The target is a hemerythrin domain-containing protein from a Nitrospinota bacterium.

Target sequence: MKRSQELIRFSREHHPALVLARRVKLNAPGGGVFKRLAGEFPAKWKKEIAPHFAEEERSILPRLVAAGATELAERLQRDHAELRRLSTQAMGGDAAALKEFGKLIYDHIRFEERVLFPYYEKLTGLF

Starting binder sequence: QEEAKELVRELFEERLAAWDEYDEADEKIEASGSETAADTAELDQLFIRIWQAYERMYDAAVRAQ

Here is the predicted structure of the unmutated complex.
Amino acid sequence: MKRSQELIRFSREHHPALVLARRVKLNAPGGGVFKRLAGEFPAKWKKEIAPHFAEEERSILPRLVAAGATELAERLQRDHAELRRLSTQAMGGDAAALKEFGKLIYDHIRFEERVLFPYYEKLTGLF
Amino acid sequence: QEEAKELVRELFEERLAAWDEYDEADEKIEASGSETAADTAELDQLFIRIWQAYERMYDAAVRAQ
Repeated sequence: MKRSQELIRFSREHHPALVLARRVKLNAPGGGVFKRLAGEFPAKWKKEIAPHFAEEERSILPRLVAAGATELAERLQRDHAELRRLSTQAMGGDAAALKEFGKLIYDHIRFEERVLFPYYEKLTGLF
Repeated sequence: QEEAKELVRELFEERLAAWDEYDEADEKIEASGSETAADTAELDQLFIRIWQAYERMYDAAVRAQ
């Protein structure tokens, strides 16, 4: 399997997640736009975001552990676990949890694109 | 081989620069409290630059080996 092809796909999948994050950040929880985002969130989580996290854990995490990159592996797992917890609360109607989900997923994607993916590229000999 | 290695470095830098621009645009939108059609278009173009840099960087990396 070509691991570098997976990073391109993961990065493409970050686009709609960042769009969601921005819209959640910009809109008040009592407003109509936020309520529509909350209504759409369960499908977006189940069809797009949760599978994306699972694929990252399957493809990236084993090599991080094998390389002794413990801090990066722990950050990936910790962020994904917290985002899963917030998603459950948001799907249960917790607007504050959806707000926090938007903040955390943006920070998490920034970590992946600026720190994790560059490290992984060096680890797998890209450069 | 040397040209391909230099291209890999350039495309990696372009990818990170595009993410820097993305972060700056997002911060501007958050500070203003709204996203305009021009903001959306800018962010979409930045993603295109990022994805193209990924693909071109990996292609160049193969040639550098």

Every structure and effect described here is a computed prediction, and none has been checked by experiment.

Round 1 makes the replacements E30W and Q65Y in the binder, and predicted binding is much weaker. E30, on the first helix, forms a salt bridge with the target's K25, whereas tryptophan only lies against K25 and L26. At the binder's tail, Y65 reaches the target's L126, but the binder's M57 loses its contact there. Added bulk may be poor compensation for a lost charge pair. The starting design remains the running best.

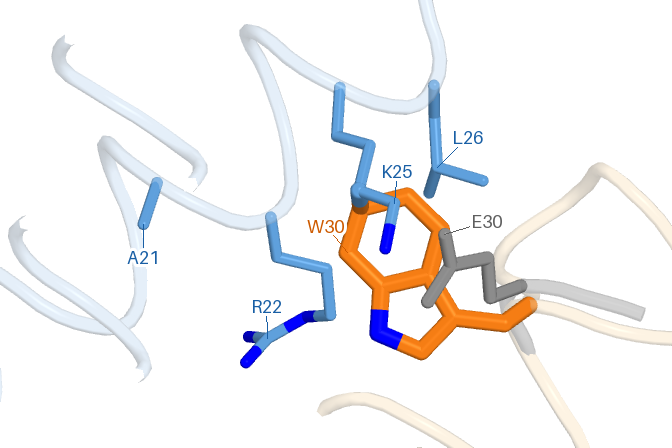
E30W beside target residues R22, K25 and L26, with the old side chain in gray, the new one in orange and the target's residues in blue. Dashes in these pictures mark polar contacts in a single prediction; the description keeps to bonds found in a majority of the models.

Round 2 tries E35D and Y54T, and the modelled interface deteriorates sharply. In the loop between the helices, D35 keeps the salt bridge to the target's R22, but the binder's Y22 and I29 lose their hold on that arginine. On the second helix, Y54 rests on the target's I8 and S11 and hydrogen bonds to E113, while the short threonine only grazes I8. Either disturbance could contribute.

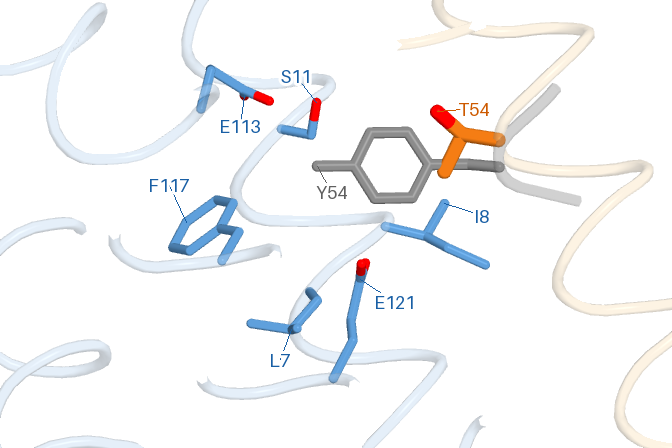
Y54T with target residues I8, S11 and E113.

In round 3, Y22A, F47Y and W51Y are together predicted to bind far worse. The binder's Y22 covers the target's L18 and hydrogen bonds to R22, and alanine does neither. Y47 picks up those contacts while staying against the target's H15, and Y51 sits by R12 as the tryptophan did. Supplying the contacts of Y22 from the other helix apparently isn't enough in this combination.

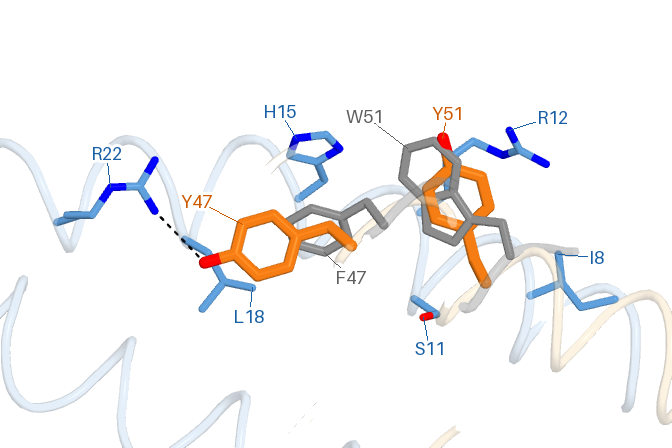
F47Y and W51Y among target residues R12, H15, L18 and R22.

Round 4 pairs I29S with S34N, which is computed to be highly unfavorable. The model cannot place this variant reliably, so only the old contacts offer clues. The binder's I29 nestles against the target's R22 and L26, while the loop residue S34 just brushes L26. Serine probably offers too little nonpolar surface to stand in for isoleucine.

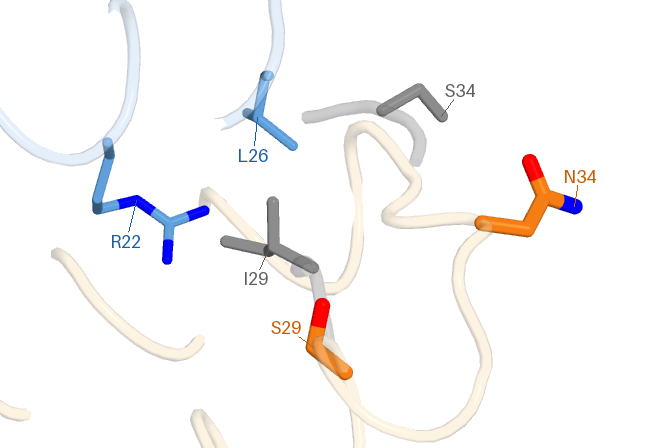
I29S and S34N near target residues R22 and L26.

Round 5 changes the first helix with F12S, R15H and Y22F, and is predicted to impair binding severely. No dependable binding arrangement emerges. Serine removes the ring that lay on the target's P118 and F127. Histidine, shorter than arginine and usually uncharged, is ill suited to the salt bridge with the target's E121. Phenylalanine lacks the hydroxyl that bonded to the target's R22. Any of these losses could matter.

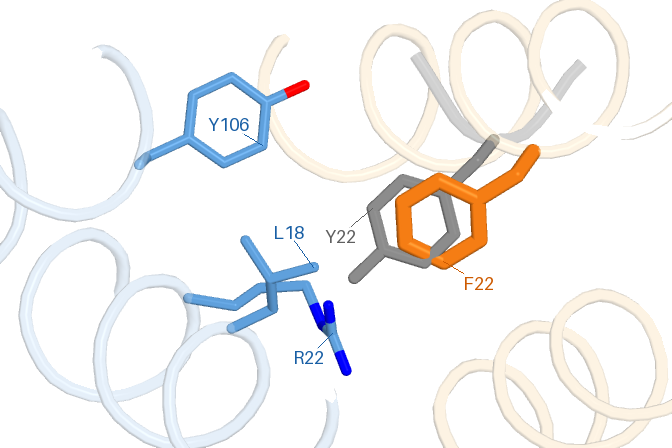
Y22F, laid onto the earlier design's pose, with target residues L18, R22 and Y106.

With Y22D and A61V in round 6, predicted binding is far weaker, and the binder's placement is again uncertain. Aspartate might in principle pair with the target's R22, but it cannot cover L18 as a ring does. Valine adds a branch where the binder's A61 meets the target's L126, and may crowd that spot.

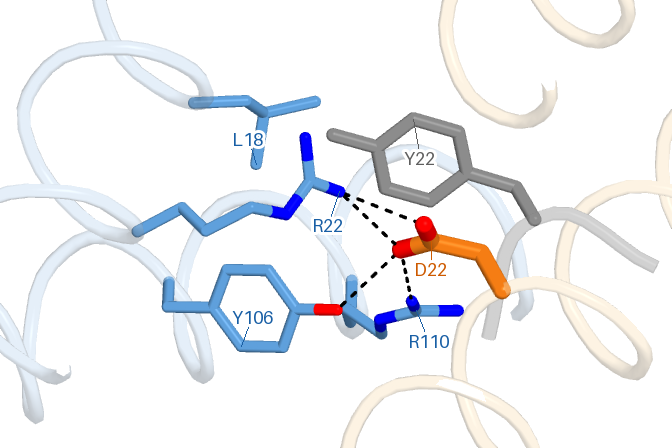
Y22D with target residues L18, R22, Y106 and R110.

Round 7 introduces V8I, E24A and V62E, and this design is predicted to bind better. The binder's I8 keeps valine's contact with the target's F127, using a slightly larger nonpolar side chain. Position 24 stays clear of the target. Near the end of the second helix, where V62 had no lasting contact, E62 forms a salt bridge with the target's K2. The binder's W51 also gains a hydrogen bond to the target's S11. The credit cannot be divided, and all three replacements enter the running best.

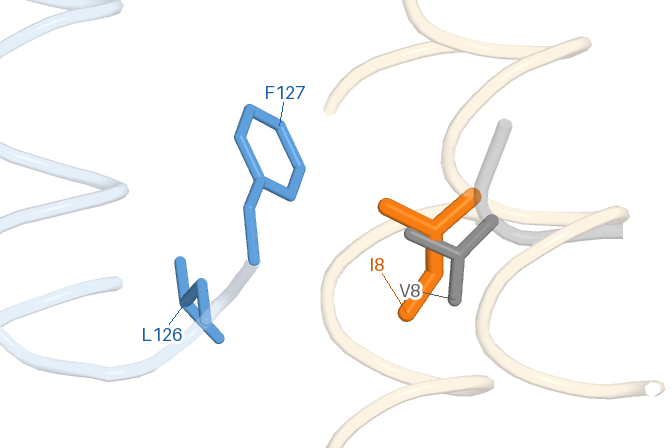
V8I next to target residues L126 and F127.

Round 8 tests W19F, D26G and Y58R, and the modelled interface deteriorates. F19 still touches the target's E113 and R114 but cannot donate hydrogen bonds as tryptophan does. Glycine gives up the salt bridges from the binder's D26 to the target's R22 and K25. R58 remains against the target's S4 and I8, yet loses tyrosine's contact with L126 and hydrogen bond to E121. Each replacement sheds polar interactions, which plausibly adds up.

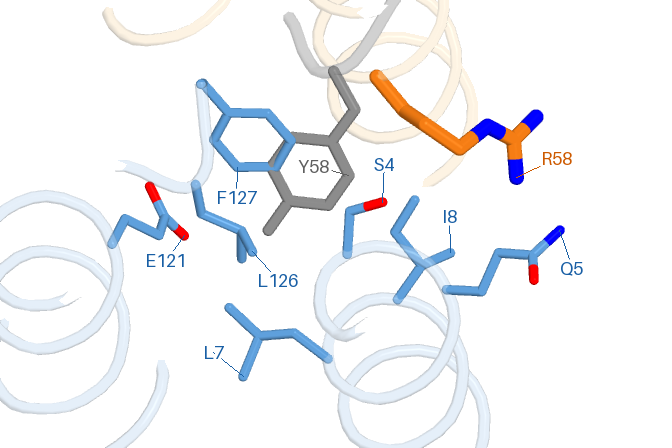
Y58R among target residues S4, I8, E121 and L126.

Round 9 brings I8F, L43I and E55K, and is predicted to bind worse. The binder's F8 spans the target's L126 and F127, and K55 settles against the target's I8. However, I43 only skims the target's R22, where leucine sat snugly, and the binder's W51 loses its hold on S11 and H15. These losses along the second helix may outweigh the gains.

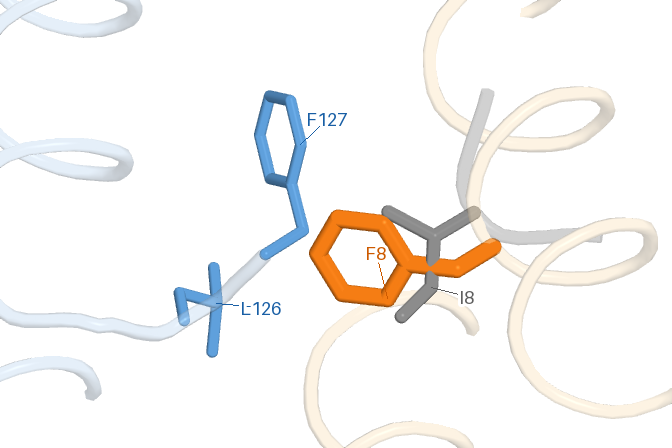
I8F next to target residues L126 and F127.

In round 10, R15I, I29K and Y58R are computed to be strongly unfavorable, and the model finds no convincing fit. Isoleucine cannot maintain the salt bridge to the target's E121, and R58 removes the tyrosine that also bonded to that glutamate. K29 puts a positive charge where a nonpolar side chain met the target's R22 and L26, so repulsion from the arginine may play a part.

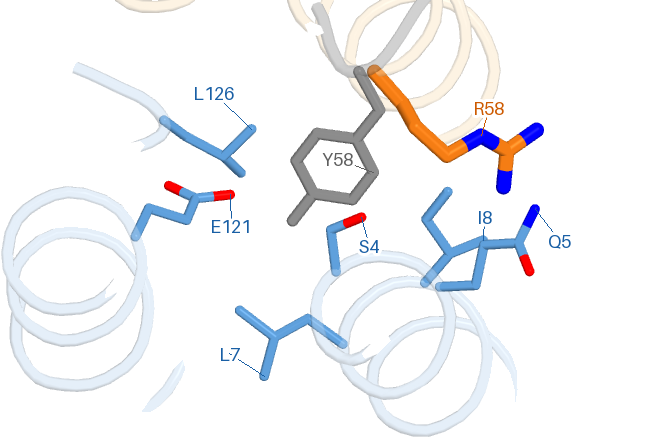
Y58R, laid onto the earlier design's pose, with target residues S4, I8, E121 and L126.

Round 11 combines D20Y, W51D and Y54N, leaving predicted binding about the same. Y20 leans on the target's R114 in place of a salt bridge. D51 gives up tryptophan's contacts with the target's S11 and H15 but forms a salt bridge with R12. N54 only glances off the target's I8 and S11. The new charge pair may offset the losses, and the ring at binder position 54 looks less essential than round 2 might suggest. The running best is unchanged.

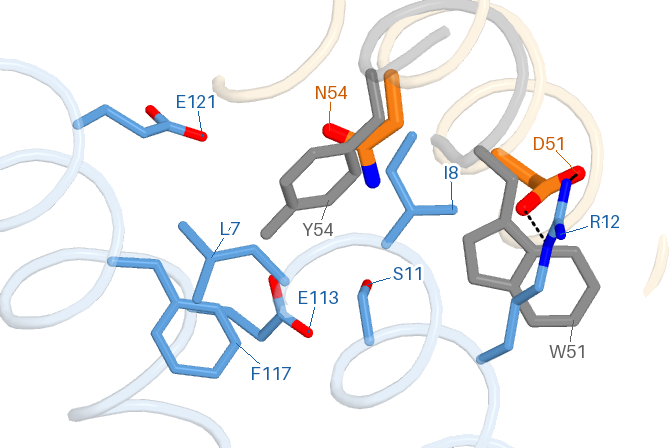
W51D and Y54N with target residues I8, S11, R12 and E113.

Round 12 applies D20E and E62K, with no appreciable change in predicted binding. The longer E20 loses the salt bridge to the target's R114, and K62 no longer engages the target's K2. Neither charge pair seems necessary, which cautions against crediting E62 alone for round 7. Neither replacement is kept.

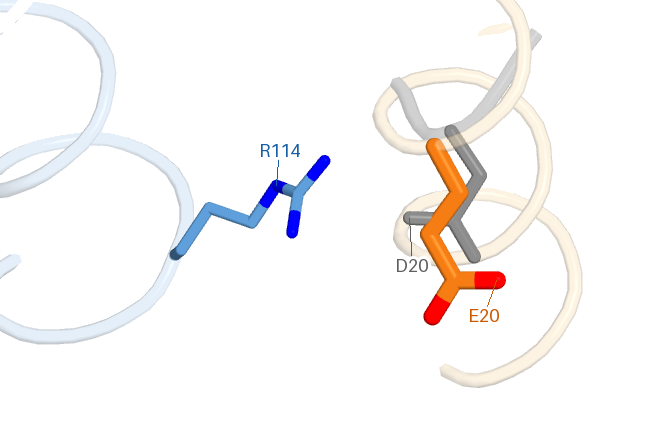
D20E beside target residue R114.

After D26F and F47Y in round 13, the modelled interface is about as good as before. The binder's F26 trades salt bridges for broad contact with the target's R22, K25, L26 and Y106. Y47 shifts away from the target's L18 and hydrogen bonds to the backbone at S11 and R12, while the binder's W51 loses its bond to S11. Gains and losses may cancel, and the round 7 design stays the running best.

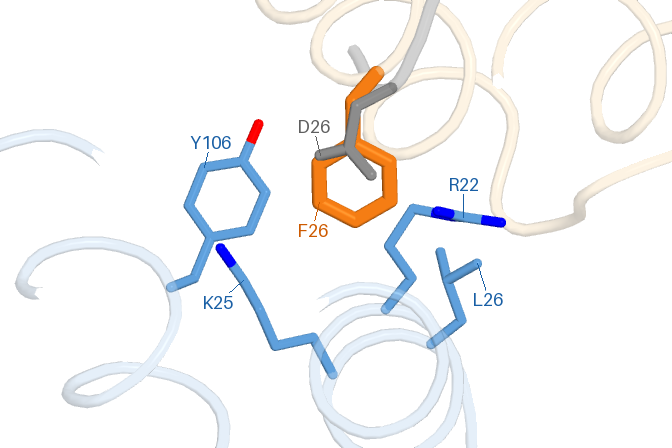
D26F among target residues R22, K25, L26 and Y106.

Round 14 makes R15K, A41E and E62V, a set predicted to impair binding greatly. K15 comes near the target's E121 without forming arginine's salt bridge. Close by, the binder's F12 loses the target's F127, and its W19 loses hydrogen bonds to E113 and R114. Position 41 makes no lasting contact, and V62 drops a salt bridge that appeared dispensable in round 12, so R15K is the likeliest cause.

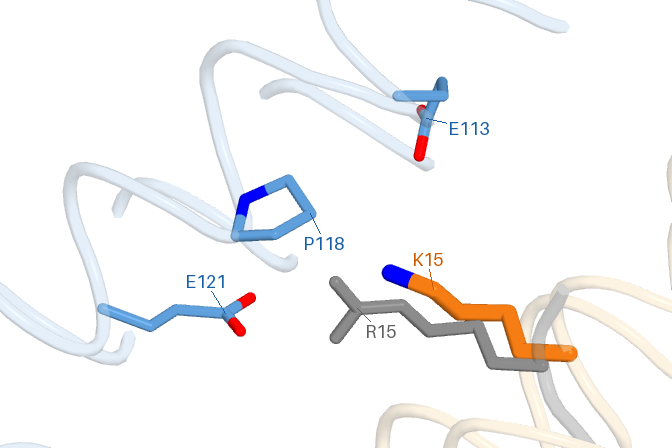
R15K with target residues E113, P118 and E121.

Round 15 couples D26F with E55Q, and predicted binding is stronger. F26 again lies across the target's R22, K25, L26 and Y106, probably because the long stems of arginine and lysine offer nonpolar surface to a ring. The neutral Q55 rests on the target's I8, which glutamate hardly reached. The binder's Y22 also gains contact with the target's Y106, and its F47 with H14. Since D26F brought no net gain alongside F47Y, its companion appears to matter. Both replacements join the running best.

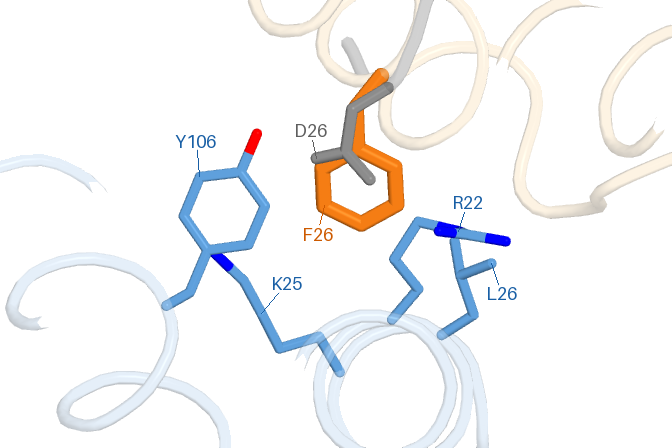
D26F with target residues R22, K25, L26 and Y106.

Round 16 tries E3R, L16M and D23E, and predicted binding is essentially level. The binder's R3 stays out of the interface, while M16 makes fuller contact with the target's R114 than leucine did. E23 keeps the salt bridge to the target's R110 and adds one to R114, but loses aspartate's hydrogen bond to Y106. This looks like an even exchange, and nothing is carried forward.

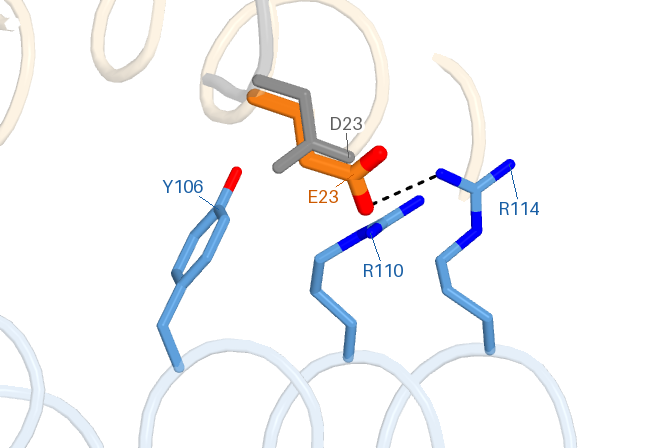
D23E among target residues Y106, R110 and R114.

In round 17, R15K and Q55E are computed to be unfavorable. This time K15 does form a salt bridge with the target's E121, and E55 adds one with R12. Yet the binder's Y58 loses its hydrogen bond to E121, and its Y54 switches from the target's E113 to E121. That rearrangement may be costly, though the contacts don't clearly explain the result.

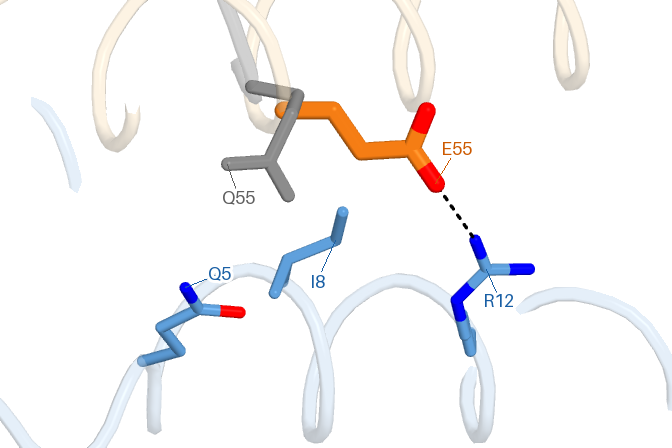
Q55E with target residues Q5, I8 and R12.

The overall best is the round 15 design, which carries V8I, E24A, D26F, E55Q and V62E. It is predicted to bind better than the start, with a confidently modelled interface.

Final binder sequence: QEEAKELIRELFEERLAAWDEYDAAFEKIEASGSETAADTAELDQLFIRIWQAYQRMYDAAERAQ

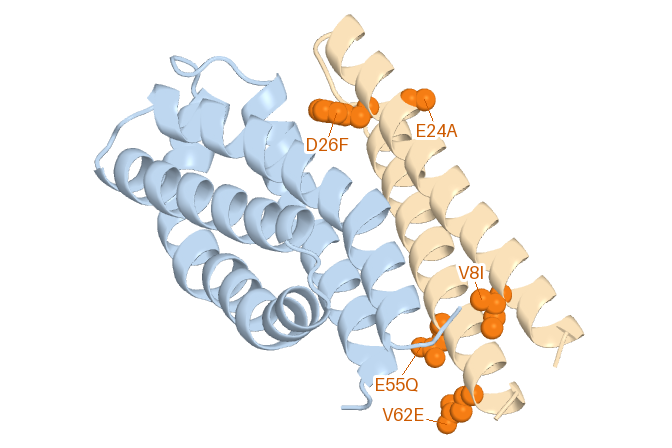
The whole final complex, with the target in pale blue, the binder in pale orange and the side chains that differ from the start as orange spheres.

What does this target want from a binder? Replacements always came in groups, so single positions are hard to judge, but the predictions favor keeping arginine at binder position 15 opposite the target's E121, tyrosine at 22 against L18 and R22, and nonpolar isoleucine at 29 against L26. Every variant that changed one of these fared worse, even with a substitute as similar as lysine for arginine. With thinner evidence, they favor the binder's W19 and Y58, rings that can also hydrogen bond to the target's E113 and E121, its F12 on the target's P118 and F127, and its E30 paired with K25.

The predicted gains come with isoleucine at binder position 8, phenylalanine at 26, neutral glutamine at 55 and glutamate at 62, each as part of a combination. Binder positions 20, 23, 47, 51, 54 and 62 tolerate change in at least some settings. The predictions argue against stripping down the side chains that face the target's L18, R22 and L26, against putting a positive charge at binder position 29 or 58, and against assuming that an extra salt bridge or a larger ring is a gain in itself.